# Side-chain changes in a nanobody against a DUF5615 protein

The target is a DUF5615 domain-containing protein from Betaproteobacteria.

Target sequence: MTYKFLIDECLWPGLVRLARDAGYPESTCVRDRGWSGTPDYRLIRHALAEDFTLVTHNAVDFRGPLGGPLGGLHTKEPIHAGLVCLVCLVSDLPMTPARQLDLFGLALQELATLPDLINQALEVIEDAAGGVTIERYAIPQ

Starting nanobody, numbered sequentially along the chain: QLQLVESGGGLVQAGGSMRLSCAASRNIIITDVGWHRQAPGKQRELVAKIFASRITYADSVKGRFTISRDNTKNTVYLQMNSLKVEDTAVYYCAAGYIKSSEYYWGQGTQVTVSS

Predicted structure:
Amino acid sequence: MTYKFLIDECLWPGLVRLARDAGYPESTCVRDRGWSGTPDYRLIRHALAEDFTLVTHNAVDFRGPLGGPLGGLHTKEPIHAGLVCLVCLVSDLPMTPARQLDLFGLALQELATLPDLINQALEVIEDAAGGVTIERYAIPQ
Amino acid sequence: QLQLVESGGGLVQAGGSMRLSCAASRNIIITDVGWHRQAPGKQRELVAKIFASRITYADSVKGRFTISRDNTKNTVYLQMNSLKVEDTAVYYCAAGYIKSSEYYWGQGTQVTVSS
């Protein structure tokens, strides 16, 4: 049981290198697969078909609003390979590649202690003060 | 298991410089890796650590010591400048995951700063 990460279009494709170097050689990104511009409802079908664990910064369509009720595309699937959400609340500006590497690195450390992320979401949240919280929960519930 | 081997220690005069190296037996790209030291009769203390883009230094070494990493060689370095007698200690390389109880330690390398 090993993870296969799919790095969403909203994230820096360089995260693929981090995933592969961490021991997940089948990891890839939306751009490398030729899926750029694919709407989220079609992207999840690719993730399901190949058992990708989706990694995204913009997760509203997949799990609903941050801190709100669960919703979105992953709640509608009886079985999926999991969702990783990288959330940075430090500023309104887009997350830099360095920040993405830091948050995804923390996610990979947490995931390495787990057998899989089947039917779960992992949230890595950097708050405005720079503190980081890692939360994991079932989806769908 | 992860093995860590330190090198580069020895005798140096106060005000001098020294570079320590720590070679890891496997990939440490997503580990929290760094240097600790233990002076005679004192508790082991953090000197510097690096994780991804984040670096932390002990206040006592800030501005004098620099940690760096070469991921292609699985090696972490500690550049020590403006050395003081109080920097005399055994320096240990350590690596692990931030939330894990599984931390791996090297055997240590002696740094002696003479006046």
């Amino acid at each position: 049981m090993t993870y296969k990460f799919l790095i969403d279009e909203c994230l820096w494709p360089g995260l693929v290198r981090l995933a592969r170097d961490a021991g997940y050689p089948e990891s890839t990104c939306v751009r490398d697969r030729g899926w750029s511009g694919t709407p989220d409802y079609r992207l999840i079908r690719h993730a399901l078909a190949e058992d990708f664990t989706l990694v995204t910064h913009n997760a509203v369509d997949f799990r609903g609003p941050l801190g709100g009720p669960l919703g979105g595309l992953h709640t509608k699937e009886p079985i999926h390979a999991g969702l990783v959400c990288l959330v940075c609340l430090v500023s309104d500006l887009p997350m830099t590649p360095a920040r993405q590497l830091d948050l995804f690195g923390l996610a990979l450390q947490e995931l390495a202690t787990l057998p899989d992320l089947i039917n779960q979401a992992l949230e890595v949240i950097e708050d405005a003060a720079g503190g980081v919280t890692i939360e994991r929960y079932a989806i769908p519930q | 298991q992860l093995q860590l081997v330190e090198s580069g220690g020895g005798l140096v005069q106060a005000g001098g410089s020294m570079r320590l190296s720590c070679a890891a037996s496997r990939n440490i790209i997503i580990t929290d890796v760094g240097w600790h030291r233990q002076a005679p009769g004192k508790q082991r203390e953090l000197v510097a650590k690096i994780f991804a883009s984040r670096i932390t230094y002990a206040d006592s070494v800030k501005g004098r010591f620099t940690i760096s990493r070469d991921n292609t060689k699985n090696t972490v370095y500690l550049q020590m400048n403006s050395l003081k007698v109080e920097d005399t200690a055994v320096y240990y390389c350590a690596a692990g995951y931030i939330k894990s109880s599984e931390y791996y330690w090297g055997q240590g390398t002696q740094v002696t700063v003479s006046s």

Nothing here was measured; all structures and outcomes are computed predictions.

## R54→K and S100→R

If the binder undergoes R54→K in CDR2 and S100→R in CDR3, its complex with the target is predicted to form more readily. S100 has no stable partner, whereas R100 forms a salt bridge with target E110 and a hydrogen bond to target T113. Binder I98 also gains contact with target L106. K54 still rests against target D102, but gives up arginine's salt bridges to target D102 and E126 and, in this model, its unfavorable approach to target R99. The new CDR3 contacts plausibly explain the gain, although neither change is tested alone. This mutant becomes the parent sequence.

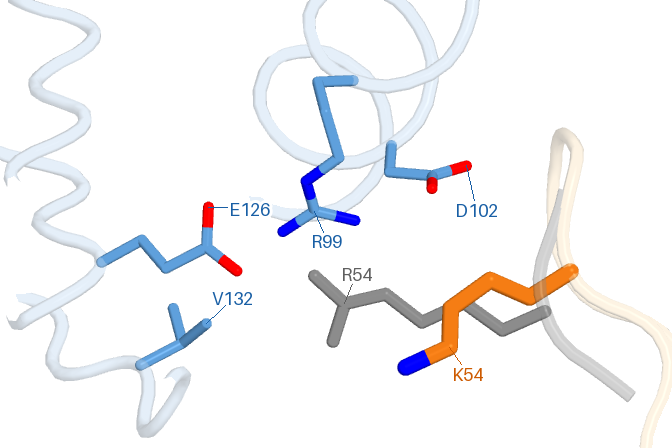
R54→K beside target R99, D102 and E126, with the old side chain gray, the new one orange and target residues blue. Here and below, any dashes link polar atoms that lie close in one sampled model; the text counts only contacts that most of the models share.

## K99→T

If K99→T is made in CDR3, predicted binding is far poorer. K99 donates a hydrogen bond to the backbone of V132, in a target strand. The mutant cannot be placed reliably on the target, perhaps in part because threonine is too short to make that bond. K99 is retained.

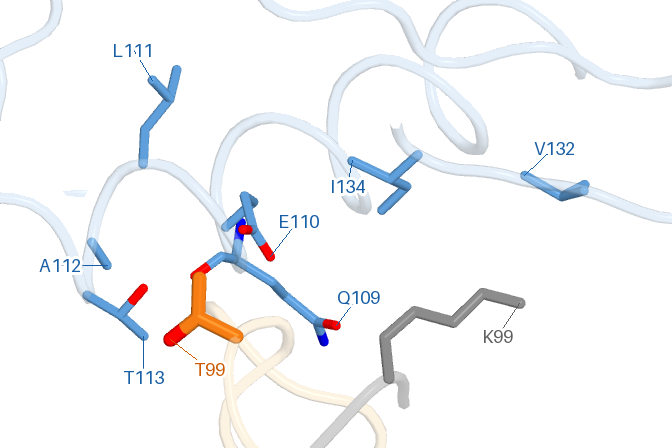
K99→T overlaid on the parent pose, near target E110, V132 and I134.

## S53→R

For the S53→R mutant in CDR2, the computed verdict is a severely impaired binder. S53 lies against target A98 and hydrogen-bonds to its backbone, while bonding to target D102 through both side chain and backbone. With arginine, no convincing complex emerges. A small hydroxyl group probably fits this close to the helix where a long, charged side chain cannot. The parent sequence stands.

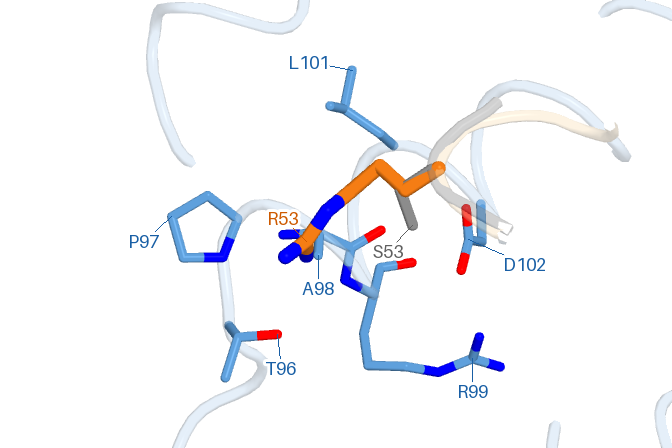
S53→R overlaid on the parent pose, near target A98, R99 and D102.

## R100→E

What R100→E produces in the model is much weaker binding. The CDR3 arginine pairs with target E110 and bonds to target T113, and the mutant has no well-defined binding position. Charge reversal presumably replaces attraction to E110 with repulsion, so R100 stays.

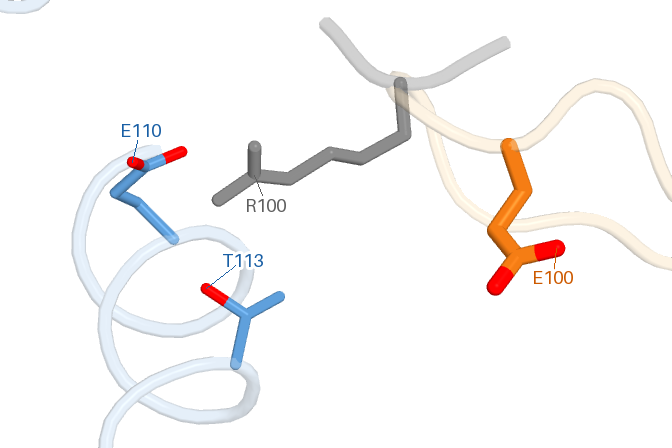
R100→E with target E110 and T113.

## I30→F

I30→F in CDR1 seems to diminish predicted affinity sharply. I30 packs against target L108 and Q109, and its backbone hydrogen-bonds to Q109. Phenylalanine is also hydrophobic, yet the model finds no dependable fit for it. The larger, rigid ring may disturb both the packing and the backbone bond. The change is dropped.

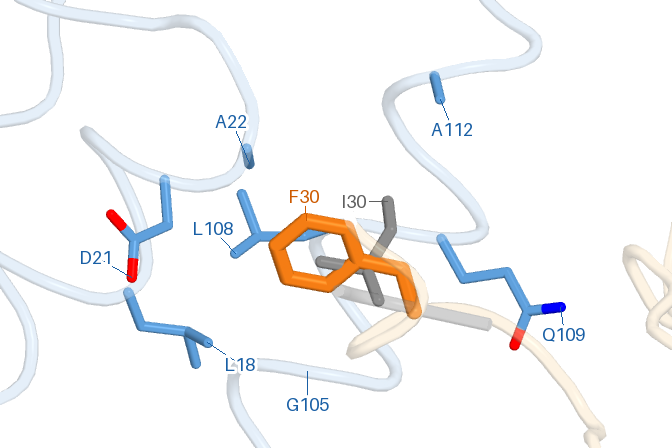
I30→F among target L18, G105, L108 and Q109.

## A52→T

Computed affinity following A52→T turns out about the same. In CDR2, alanine's packing against target D102 gives way to a hydrogen bond from threonine to the same residue. Polar groups must shed water to pair, which may explain why the bond brings no clear benefit. The parent sequence keeps A52.

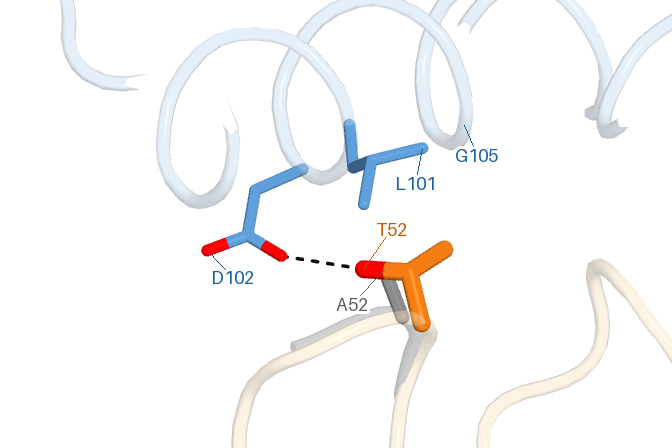
A52→T with target L101, D102 and G105.

## N27→R and S53→N

If the binder undergoes N27→R in CDR1 and S53→N in CDR2, its complex is expected to form far less readily. In the parent, N27 bonds to the backbone of target D21, and S53 to target A98 and D102. The mutant's placement is too uncertain to assign contacts. Even asparagine may be too large for the serine site, but either change could be responsible. Neither is kept.

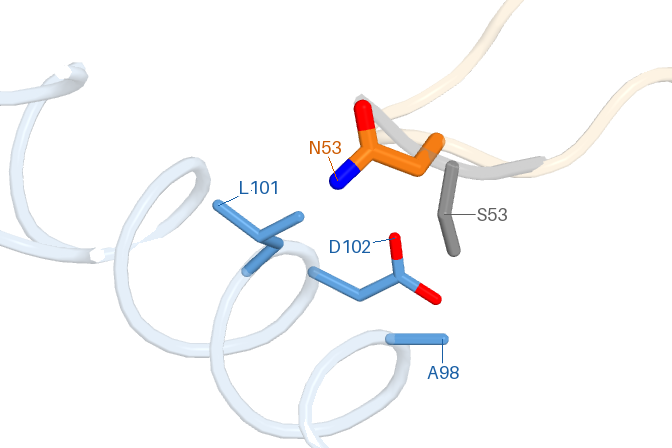
S53→N overlaid on the parent pose, near target A98, L101 and D102.

## D32→E

If D32→E is made in CDR1, binding is predicted to be better. Glutamate keeps the negative charge and adds a methylene group. Both residues merely graze target Q109, so the contacts do not explain the gain. E32 enters the parent sequence.

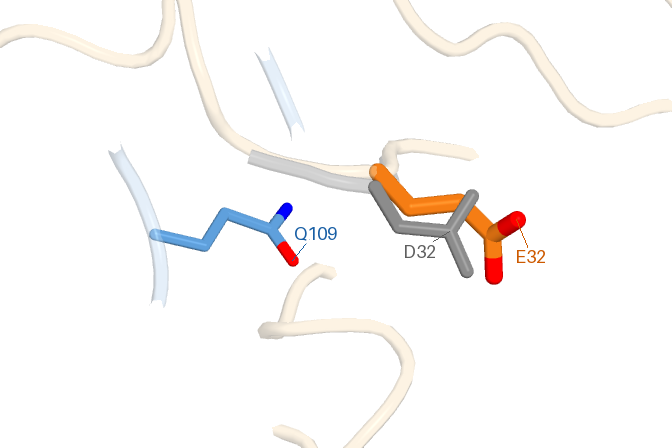
D32→E beside target Q109.

## F51→Y

For the F51→Y mutant in CDR2, the predicted verdict is a greatly impaired binder. F51 lies across target G105, L106 and Q109, where glycine's lack of a side chain lets a ring approach the helix. Tyrosine yields no trustworthy complex, possibly because its hydroxyl finds neither room nor a bonding partner. F51 remains.

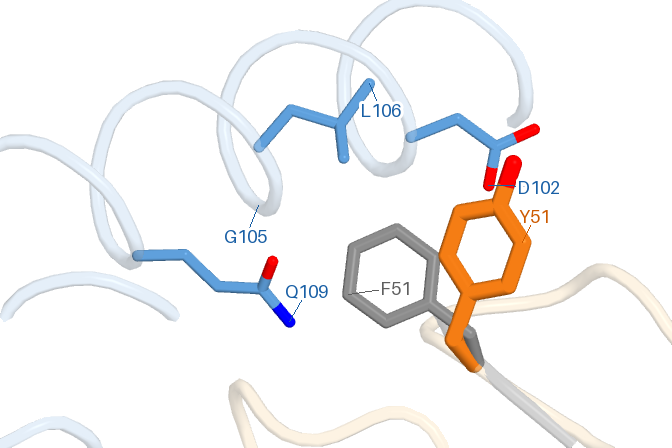
F51→Y overlaid on the parent pose, against target G105, L106 and Q109.

## N27→K and E32→Y

What N27→K and E32→Y produce together in CDR1 is much weaker predicted binding. The changes remove the amide that bonds to the backbone of target D21 and the acid that brushes target Q109, and the binder no longer docks in a definite way. Their effects cannot be separated, although both mutants that replace N27 with a basic residue fare badly. The parent sequence is unchanged.

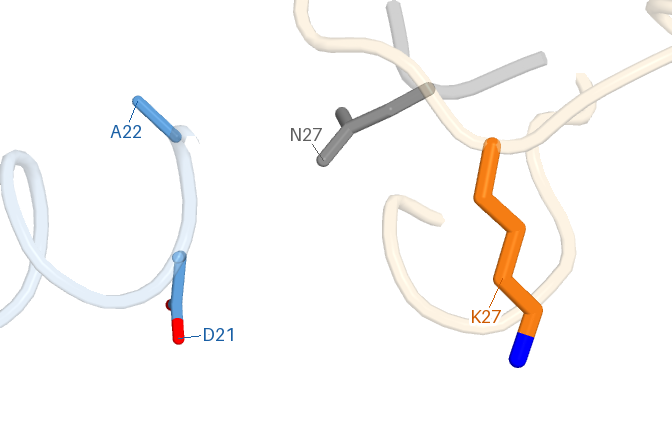
N27→K overlaid on the parent pose, near target D21 and A22.

## F51→S

F51→S seems to diminish modelled affinity greatly. No reliable arrangement of the two chains is found, and serine is probably too small and polar to cover target G105, L106 and Q109. Taken with the tyrosine result, this suggests that the CDR2 site needs a large but wholly nonpolar side chain. Phenylalanine is kept.

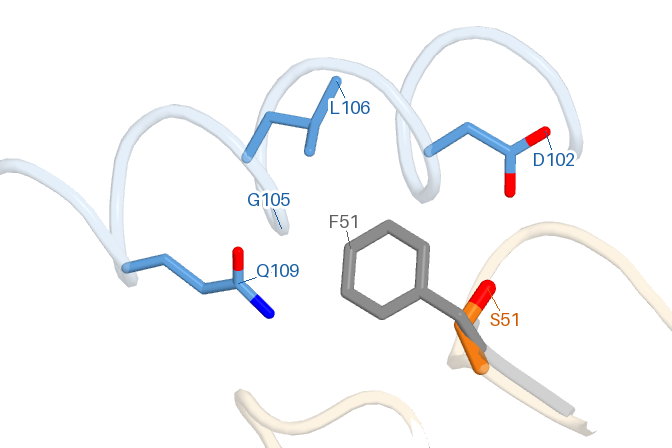
F51→S overlaid on the parent pose, against target G105, L106 and Q109.

## Y97→L

Predicted affinity following Y97→L in CDR3 turns out far lower. Tyrosine spans target Q109 and T113, a helical turn apart, whereas leucine reaches only Q109. An unfavorable approach of binder K54 to target R99, present in the current parent, also disappears, but the lost ring surface apparently matters more. Y97 stays.

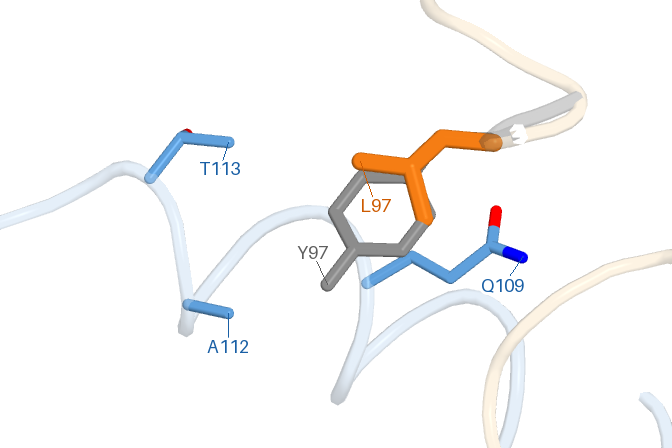
Y97→L with target Q109, A112 and T113.

## T31→F

If the binder undergoes T31→F in CDR1, its complex is predicted to form more readily. Despite its size, phenylalanine makes only glancing contact with target Q109, as threonine does, and binder R100 loses its packing against target T113. These contacts offer no reason for the improvement. F31 joins the parent sequence.

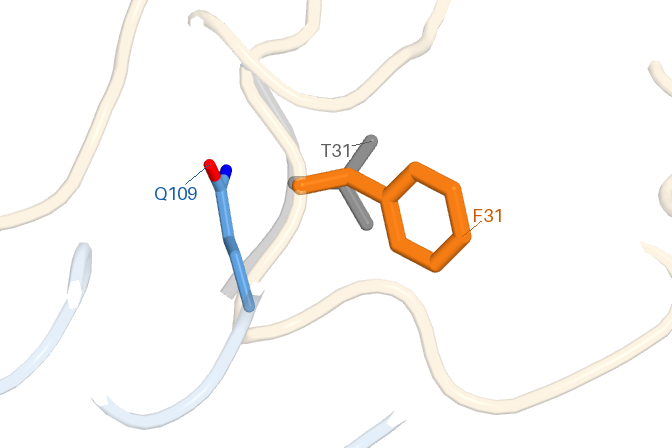
T31→F beside target Q109.

## Y97→L and K99→S

If Y97→L and K99→S are made in CDR3, binding is expected to be poorer. In this parent, Y97 covers target Q109, A112 and T113; leucine retains only Q109. The bond from K99 to the backbone of target V132 is lost, while the S99 backbone bonds to target Q109 and binder R100 regains its packing on target T113.

These new contacts may explain why the penalty is milder than for Y97→L alone, but the parents differ, so serine cannot be credited. The mutant does show that a complex can be modelled without K99. Neither change is carried forward.

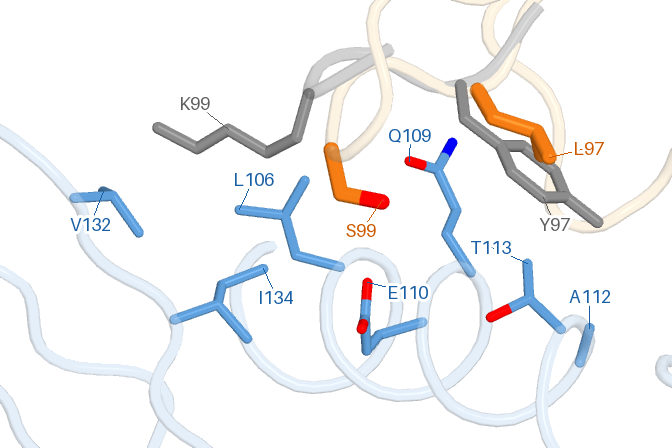
Y97→L and K99→S with target Q109, A112, T113 and V132.

## S53→K and K54→N

For the CDR2 mutant carrying S53→K and K54→N, the computed verdict is a badly impaired binder. In the parent, S53 bonds to target A98 and D102, while K54 touches target D102 and lies near the like-charged target R99. Removing that repulsion might help, yet no credible complex results. Every mutant with a larger residue at binder position 53 fares poorly, which points to S53→K without clearing K54→N. Both are discarded.

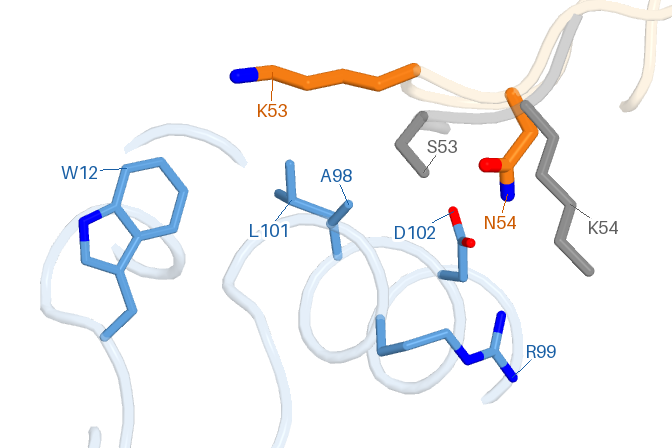
S53→K and K54→N overlaid on the parent pose, near target A98, R99 and D102.

## A52→L

What A52→L produces in CDR2 is tighter predicted binding. Alanine touches target D102, whereas leucine reaches target L18 and L101, and the neighboring binder F51 now packs against D102. Burying leucine against other leucines is the likely benefit, consistent with the neutral result for the shorter, polar threonine. L52 is kept.

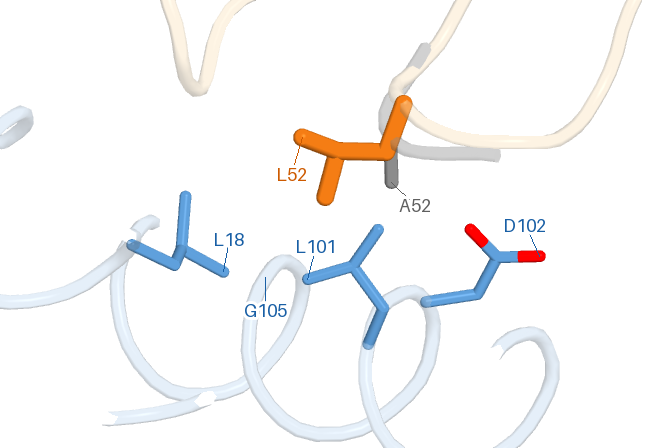
A52→L with target L18, L101, D102 and G105.

## The resulting design and the target's preferences

The best design carries T31→F, D32→E, A52→L, R54→K and S100→R. It is predicted to bind far better than the starting nanobody, with a confidently modelled interface.

Final sequence: QLQLVESGGGLVQAGGSMRLSCAASRNIIIFEVGWHRQAPGKQRELVAKIFLSKITYADSVKGRFTISRDNTKNTVYLQMNSLKVEDTAVYYCAAGYIKRSEYYWGQGTQVTVSS

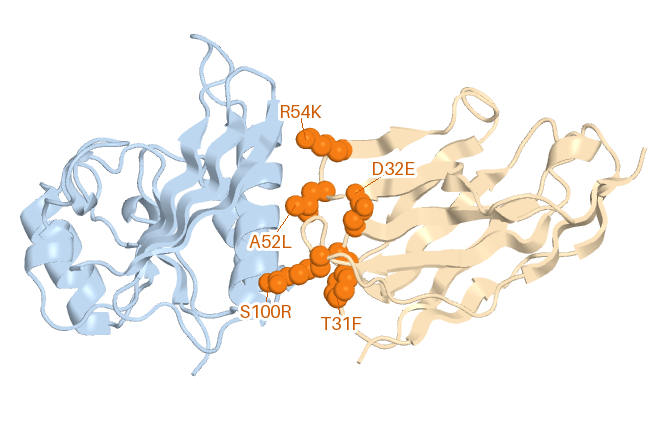
The final complex, with the target pale blue, the binder pale orange and side chains that differ from the start as orange spheres.

The predictions favor a binder that covers the target's helices with closely fitted side chains. Aliphatic I29 meets target L18, D21 and A22, I30 meets target L108, and L52 reaches target L18 and L101. Rings suit two sites: binder F51 over target G105 and L106, and binder Y97 along target Q109, A112 and T113.

Polar contacts complete the interface. Target Q109 bonds to the backbones of binder I30 and I98. The models favor a small hydroxyl at binder position 53 for target D102, and a positive charge at binder position 100 for target E110. More tentatively, they favor binder N27 and K99 as hydrogen-bond donors to the target backbone at D21 and V132. Binder F31 and E32 help for reasons the contacts do not reveal.

The predictions disfavor extra bulk at binder positions 30 and 53, a hydroxyl-bearing residue at 51, loss of the ring at 97, threonine at 99 and a negative charge at 100.